Side-chain swaps in a minibinder against a Sphingorhabdus aldehyde-activating protein

The target is an aldehyde-activating protein from Sphingorhabdus, possibly a single domain of it.

Target sequence: MKASCQCGQLHVTVPGPTSSIVVCHCIACQKRTGSPFGEAAYYPHDQVNIEGASKQFTRPTDLGGTFDQFFCEECGTTVFMRGTKNPDVTGIPIGLFDDAHMMQPIRSVWEDRRHPWVEISTATQHFPRARVD

Starting binder sequence: GFENILEAESAVDFIFKFVDEMGSPNAATKMVDAYKNNPEFRKKLEELAKKSPKSKNMQELLEALKEGDEKKAKEKLDDLADFPAQ

The two are predicted to dock like this:
């Protein structure tokens, strides 16, 4: 399966669909996407083949560590993400996949920031913030 | 019991499926219990961990499960399950 930036220069290839899908309503994910929420698929780092030139933006997270966003130098699309708390996985925004309809979200996090008109019908786990307790 | 979880194709998928089905806050306790008492669960987790030998969090989770160390298991499970929430 292939996911790409708007211009196609930066792209990633993965083995296939996954159920490791998260919707995040936090303000950082809303700002990153320009949308009411973000949705990403998470793959083991070794399963993600990356081609093209990217630039990195790094921010701290509320749970410690950093969150790294990698975007296309030409068109600005964020194509993959990594975090220092779980360096073994790579997150890929679902909307960048050519066949994203095959990947339904299971977990919905930071629902304290969820807009009241947004409902994630396929999510079975809901969290006010990150994982509670 | 673990039919959906045992269909996992990666360590990431296994962790997400387990947490989804077991729920917080007791997911770590349930994983320690499942590892101890269910050979099929244990075998599958060990197989997936072998496919991720460079995953420090996954290897440390496996070690905690072998020791029955619920506190360490919770710390590693939280790191594995919450990426990147914020």
């Amino acid at each position: 399966m292939k996911a790409s930036c708007q211009c196609g220069q930066l792209h990633v290839t993965v083995p296939g669909p996954t159920s490791s899908i998260v919707v995040c309503h936090c303000i950082a994910c809303q700002k990153r996407t320009g949308s009411p929420f973000g949705e990403a698929a998470y793959y083991p780092h070794d399963q993600v083949n990356i081609e093209g030139a990217s630039k990195q933006f790094t921010r701290p997270t509320d749970l410690g560590g950093t969150f790294d966003q990698f975007f296309c130098e030409e068109c600005g699309t964020t194509v993959f993400m990594r975090g220092t708390k779980n360096p073994d996985v790579t997150g890929i925004p679902i909307g960048l996949f050519d066949d994203a309809h095959m990947m339904q979200p299971i977990r919905s996090v930071w629902e304290d920031r969820r807009h009241p008109w947004v409902e994630i019908s396929t999510a079975t786990q809901h969290f006010p913030r990150a994982r509670v307790d | 019991g673990f039919e959906n979880i045992l269909e996992a194709e990666s360590a990431v998928d296994f962790i997400f499926k387990f947490v989804d089905e077991m729920g917080s806050p007791n997911a770590a306790t349930k994983m320690v219990d499942a590892y101890k008492n269910n050979p099929e669960f244990r075998k599958k987790l060990e197989e997936l961990a072998k496919k991720s030998p460079k995953s420090k969090n996954m290897q440390e989770l496996l070690e905690a499960l072998k020791e029955g160390d619920e506190k360490k298991a919770k710390e590693k499970l939280d790191d594995l399950a919450d990426f990147p929430a914020q």

All structures and binding effects described here are computed, not measured.

The first mutant combines S10E and A85R, in binder loop residues that respectively rest against target Pro44 and graze target Cys26. Carrying both, the binder is probably far weaker than the starting design. The model cannot place it reliably on the target. Both swaps put long, charged side chains beside uncharged residues, and either could be responsible.

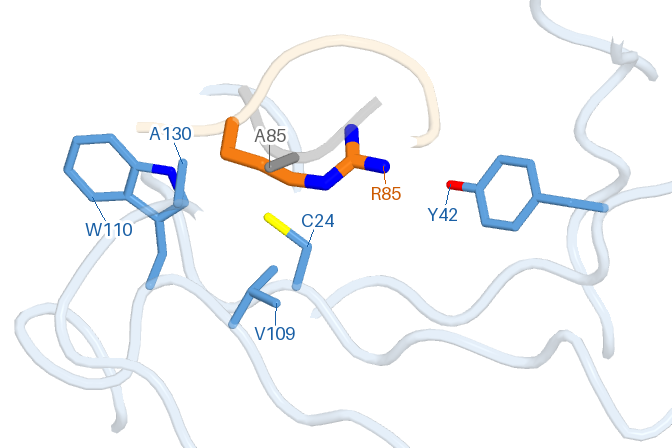
A85R laid onto the earlier pose, with the old side chain gray, the new one orange and target residues, including Cys24, Tyr42 and Trp110, blue. Dashes in these pictures mark polar contacts in a single prediction; a bond that most other predictions lack is treated as absent in the text.

K17A shortens a lysine in the binder's second helix that only brushes target Ser19. Predicted affinity after this swap stands about level with that of the starting design, which is retained. Alanine makes no lasting contact, so the lysine seems to contribute little.

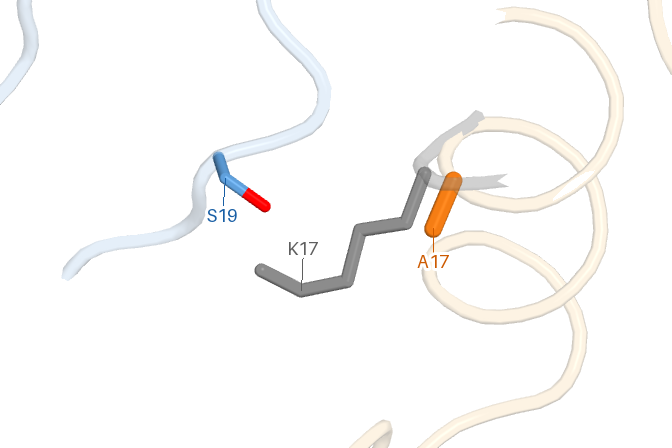
K17A beside target Ser19.

L80M and D82N alter the binder's sixth helix and the loop after it. Leu80 hydrogen-bonds through its backbone to target Asn86, while Asp82 scarcely reaches target Arg131. This mutant is predicted to bind more tightly and becomes the best design so far. Met80 keeps the backbone bond, and Asn82 bonds through its own backbone to target Asn86 and through its side chain to the backbone of Arg131. An amide can donate hydrogen bonds where a carboxylate cannot, which may explain the gain, although neither swap is tested alone.

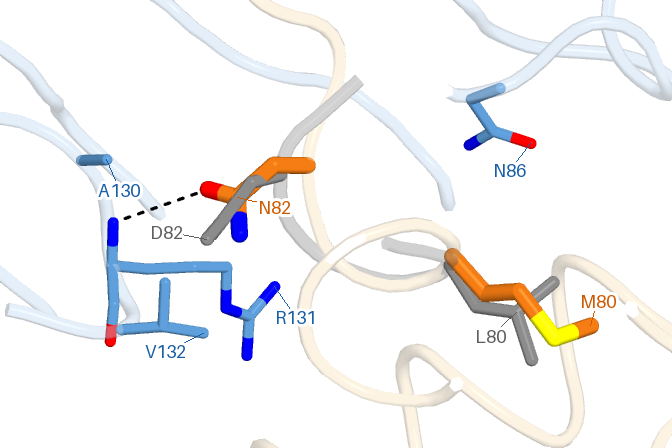
D82N and L80M with target Asn86, Ala130, Arg131 and Val132.

The next mutant carries F16L, K51R, F83Y and Q86R. On the target, Phe16 lies against Ser20, Val22 and Arg107, Lys51 grazes Asp46, Phe83 nestles into a patch including Tyr42, Phe67 and Val89, and Gln86 meets Cys26, Trp110 and Asp62. With these swaps, the binder is probably much weaker than the best design so far. Leu16 and Arg86 make only glancing contacts, Arg51 holds none, and Tyr83 keeps Tyr42 and Val89 but loses Phe67. Packing appears to loosen in several places, so no single swap can be blamed.

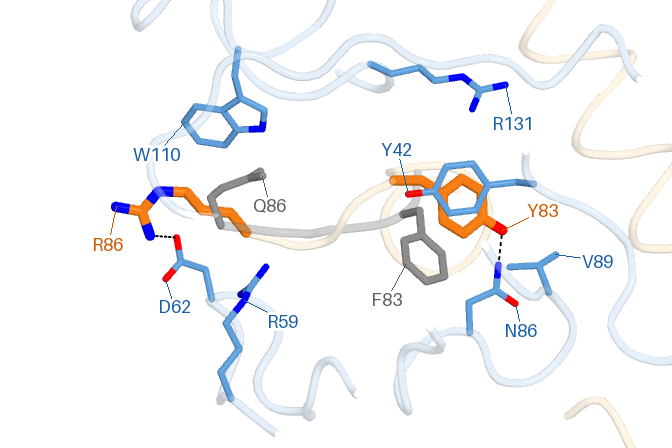
F83Y and Q86R with target residues including Tyr42, Asp62, Val89 and Trp110.

F16D removes the binder's aromatic ring from beside target Ser20, Val22 and Arg107. Affinity is predicted to stand above that of the best design so far, and the swap is kept. Asp16 hydrogen-bonds to target Ser20 and forms salt bridges with Arg107 and Arg131, adding a backbone bond to the latter. Binder Pro84 also gains contacts, although Ser10, Asp13 and Ser55 lose some. A carboxylate likely suits the neighbouring arginines better than a hydrophobic side chain does.

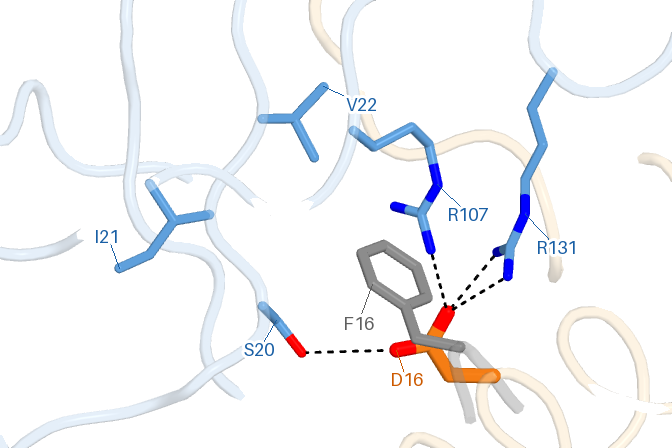
F16D with target Ser20, Val22, Arg107 and Arg131.

S10N and D79Y replace a binder serine now just touching target Pro44 and an aspartate that lies against target Lys85, with a backbone bond to Asn86. The mutant is expected to bind much like the best design so far and is set aside. Asn10 sits more fully against Pro44, while Tyr79 adds a hydrogen bond to Lys85 and preserves the backbone bond. Position 79 evidently does not need its charge.

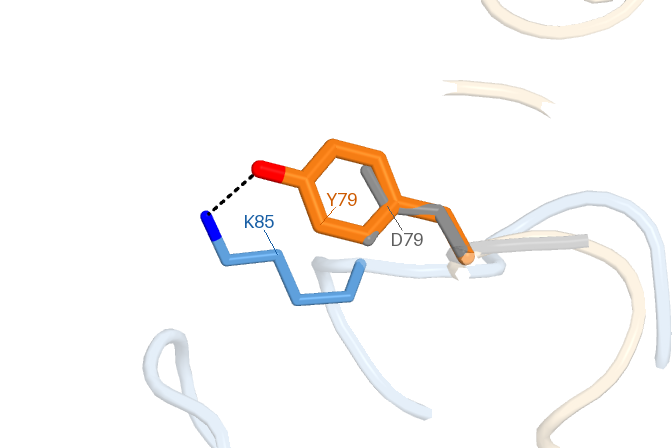
D79Y beside target Lys85.

D20R, N82Y, F83Y and P84L come together. Binder Asp20 pairs with target Arg107 and Arg131 and bonds to Gln125. In the binder's terminal loop, Asn82 bonds to target Asn86, Arg131 and Val132, Phe83 contacts Ser20, Tyr42 and Val89, and Pro84 fits among Tyr42, Phe67 and their neighbours. So altered, the binder is probably far weaker than the best design so far, and no dependable bound arrangement emerges. Charge reversal beside the arginines and crowding of the loop are both plausible causes.

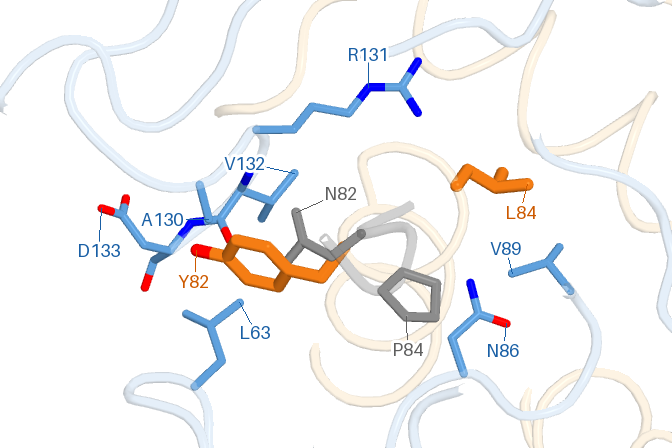
N82Y and P84L laid onto the earlier pose, near target Leu63, Asn86, Val89 and Val132.

Another mutant joins D20N and F83Y, at positions just described, with N57Q and Q86R. Binder Asn57 bonds to the backbone of target Lys85, and Gln86 rests on target Cys26 and Trp110 with a backbone bond to Arg59. Computed affinity falls well below that of the best design so far. Again the binder's placement is uncertain. F83Y and Q86R both appeared in an earlier poor mutant, which casts suspicion on them without separating their effects.

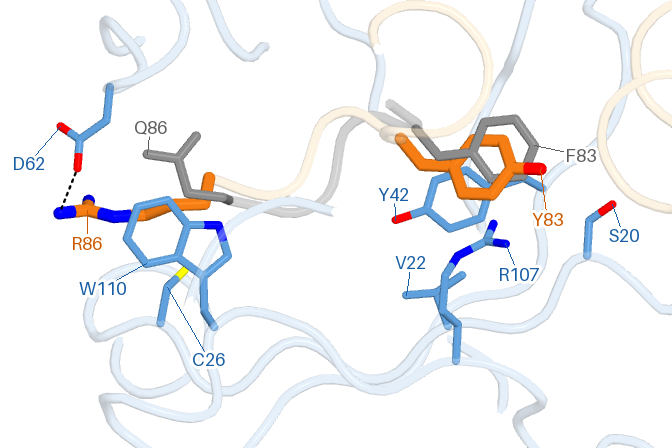
Q86R and F83Y with target residues including Cys26, Tyr42 and Trp110.

S10N is now made alone, at the binder serine skimming target Pro44. The mutant is predicted to bind about as tightly as the best design so far and is not adopted. Asn10 again meets Pro44 more closely. Elsewhere, binder Asp20 loses its salt bridges and gains a backbone bond to target Gln125, hinting that those bridges are dispensable.

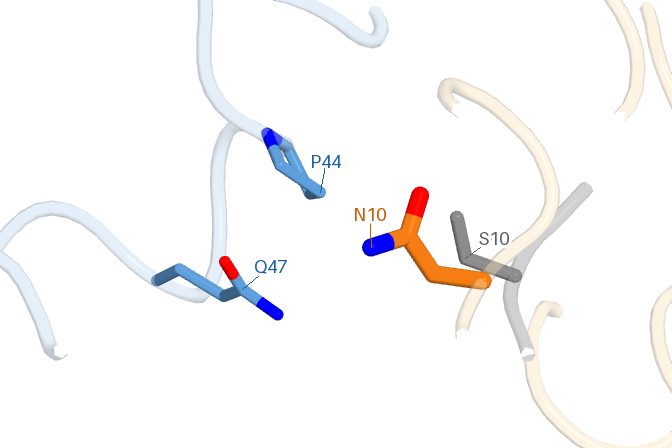
S10N beside target Pro44 and Gln47.

V12A trims a valine in the binder's second helix that sits against target Pro44, Asp88 and Val89. Carrying alanine here, the binder is probably weaker than the best design so far. Ala12 hardly reaches Pro44 and Val89, and binder Asp79 loses its backbone bond to target Asn86. This largely nonpolar patch seems to need more bulk than a methyl group supplies.

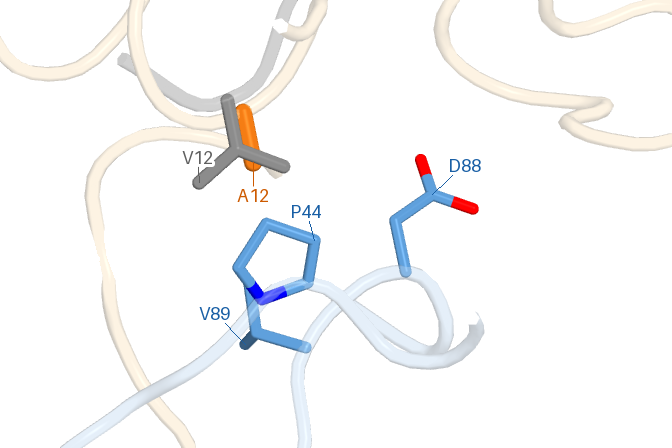
V12A with target Pro44, Asp88 and Val89.

D16M, V19T, D79Y and F83M follow. On the target, Asp16 bridges Arg107 and Arg131, Val19 leans on Arg131, Asp79 meets Lys85 and Asn86, and Phe83 lies against Ser20, Tyr42 and Val89. Predicted affinity stands below that of the best design so far. Met16 offers only packing, and binder Asp20 loses its salt bridges too. Thr19 gains bonds to target Arg107 and Gln125, while Tyr79 and Met83 retain most earlier contacts. Losing the charge at position 16 is a likely cause, given the effect of F16D, but is not isolated here.

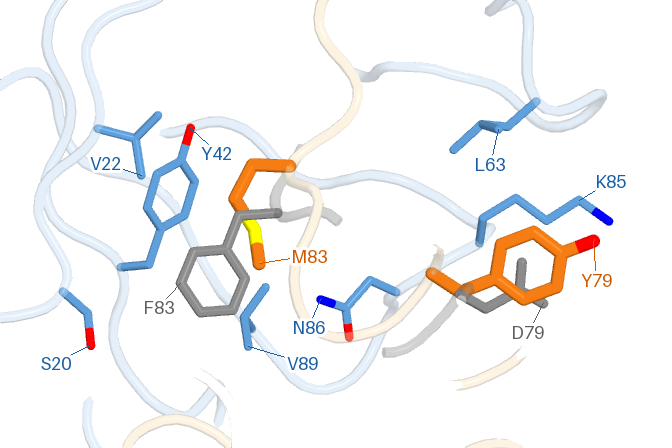
F83M and D79Y with target residues including Tyr42, Lys85, Asn86 and Val89.

S10N, V12L, D20Y and S24P are then combined. Binder Ser10 and Val12 adjoin target Pro44, Asp20 engages target Arg107, Arg131 and Gln125, and Ser24, in the third helix, bonds to the backbone of Arg131. The mutant is expected to bind more tightly and becomes the best design so far. Leu12 spans target Tyr42, Tyr43, Pro44 and Val89. Tyr20 gives up the salt bridges but bonds to Thr124 and lies along Gln125, while Pro24 settles against Phe127 and Arg131. Broader packing probably accounts for the gain. Since S10N alone made little difference, the other swaps are the likelier contributors.

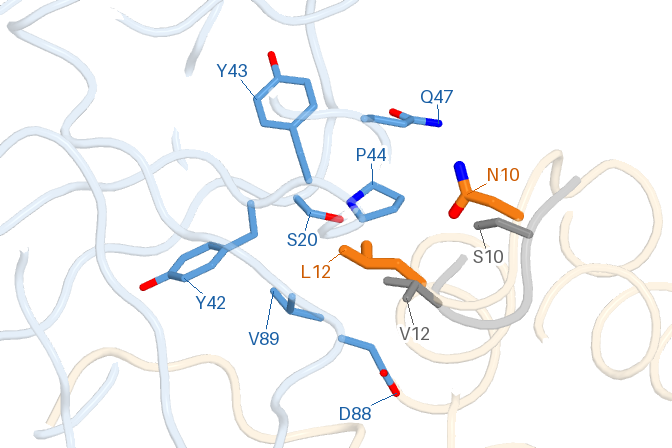
V12L and S10N with target residues including Tyr42, Tyr43, Pro44 and Val89.

N10E changes only the binder asparagine resting on target Pro44. With glutamate here, the binder is probably far weaker than the best design so far, and the model finds no convincing complex. Serine and asparagine are both tolerated, so the added charge or length is the likely problem, though the contacts do not show why. Glutamate may therefore have been enough to undo the first mutant.

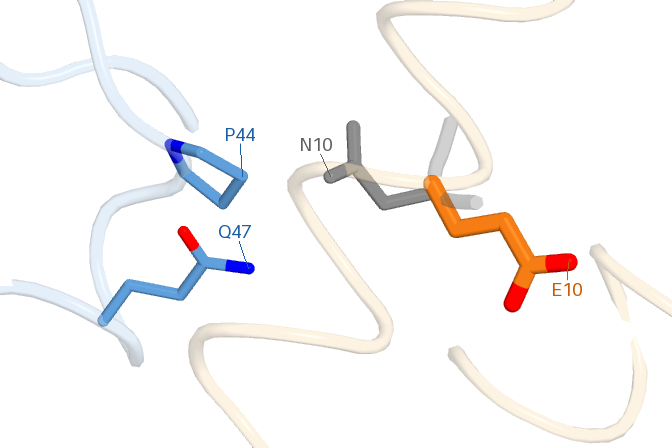
N10E laid onto the earlier pose, beside target Pro44 and Gln47.

P24R, D79L, A81T and F83Y make up another mutant. On the target, Pro24 touches Phe127 and Arg131, Asp79 meets Lys85 and Asn86, Ala81 bonds through its backbone to Arg131, and Phe83 contacts Tyr42 and Val89. Modelled affinity lies far below that of the best design so far, with no trustworthy placement. Binder Arg24 may repel target Arg131. Every mutant containing F83Y has also fared very poorly, perhaps because the hydroxyl fits badly, but always alongside other swaps.

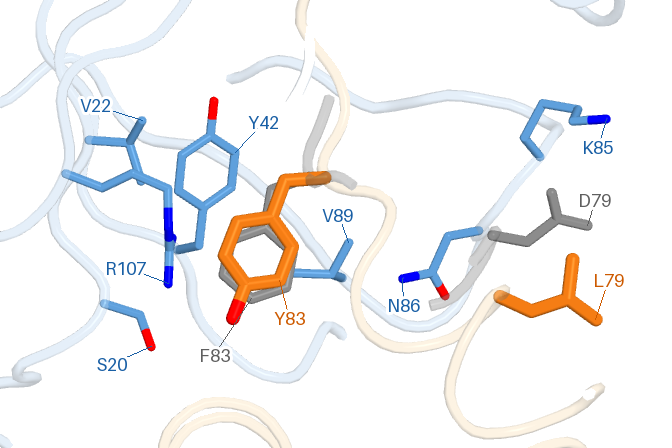
F83Y and D79L with target residues including Tyr42, Lys85, Asn86 and Val89.

A85V enlarges a binder loop residue that now lies against target Cys24. The mutant is predicted to bind much as the best design so far does and is not carried forward. Val85 additionally reaches target Tyr42, but binder Asn82 loses its backbone bond to target Asn86, and the two effects may cancel.

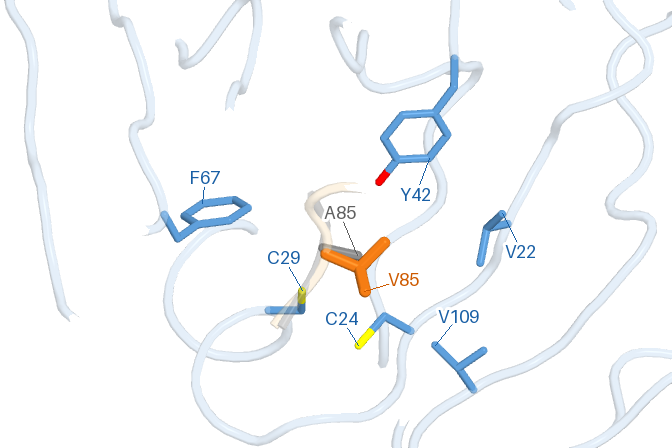
A85V with target residues including Cys24, Tyr42 and Phe67.

D78F replaces an aspartate in the binder's sixth helix that rests against target Val132. Carrying it, the binder is probably much weaker than the best design so far, and the swap is dropped. Phe78 touches target Leu63, Ala130 and Val132, and binder Asn82 gains packing on Arg131. However, binder Pro24 loses contact with Arg131 and Asn82 loses its bond to target Asn86. The ring may displace its neighbours, although these shifts do not fully explain so large a fall.

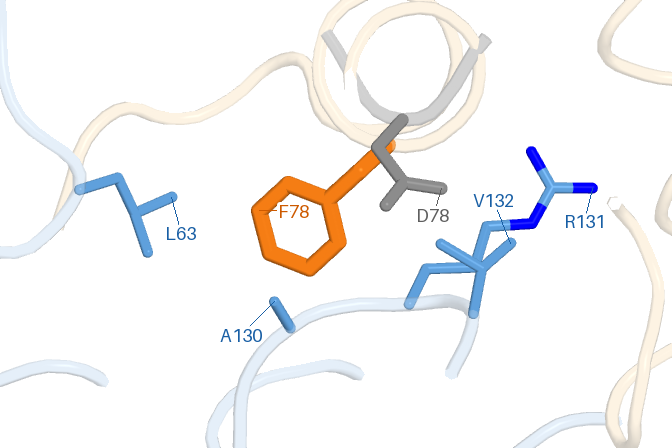
D78F with target Leu63, Ala130, Arg131 and Val132.

The best design overall carries S10N, V12L, F16D, D20Y, S24P, L80M and D82N. It is predicted to bind far better than the starting design, with a confidently modelled interface.

Final binder sequence: GFENILEAENALDFIDKFVYEMGPPNAATKMVDAYKNNPEFRKKLEELAKKSPKSKNMQELLEALKEGDEKKAKEKLDDMANFPAQ

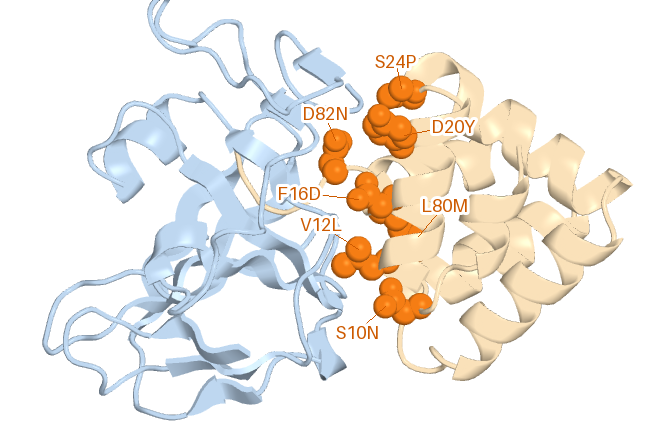
The whole final complex, with the target pale blue, the binder pale orange and side chains that differ from the start as orange spheres.

The predictions favor an interface carried by the binder's second helix and its C-terminal stretch. The clearest preferences are aspartate at binder position 16, facing target Arg107 and Arg131, and a hydrophobic side chain larger than alanine at 12, against target Pro44 and Val89. Tyr20 and Pro24, covering target Thr124, Gln125 and Phe127, are supported only in combination, as are Met80 and the hydrogen-bonding Asn82. The predictions also favor retaining binder Phe83 and Pro84 against target Tyr42, and Gln86 against target Trp110, though none is varied alone. Binder position 10 suits a small, neutral polar residue, while 17, 79 and 85 allow some latitude. Glutamate at 10, alanine at 12 and phenylalanine at 78 each lower predicted affinity on their own. Tyrosine at 83 and arginine at 20, 24, 85 or 86 are also best avoided, on the weaker evidence of combined swaps.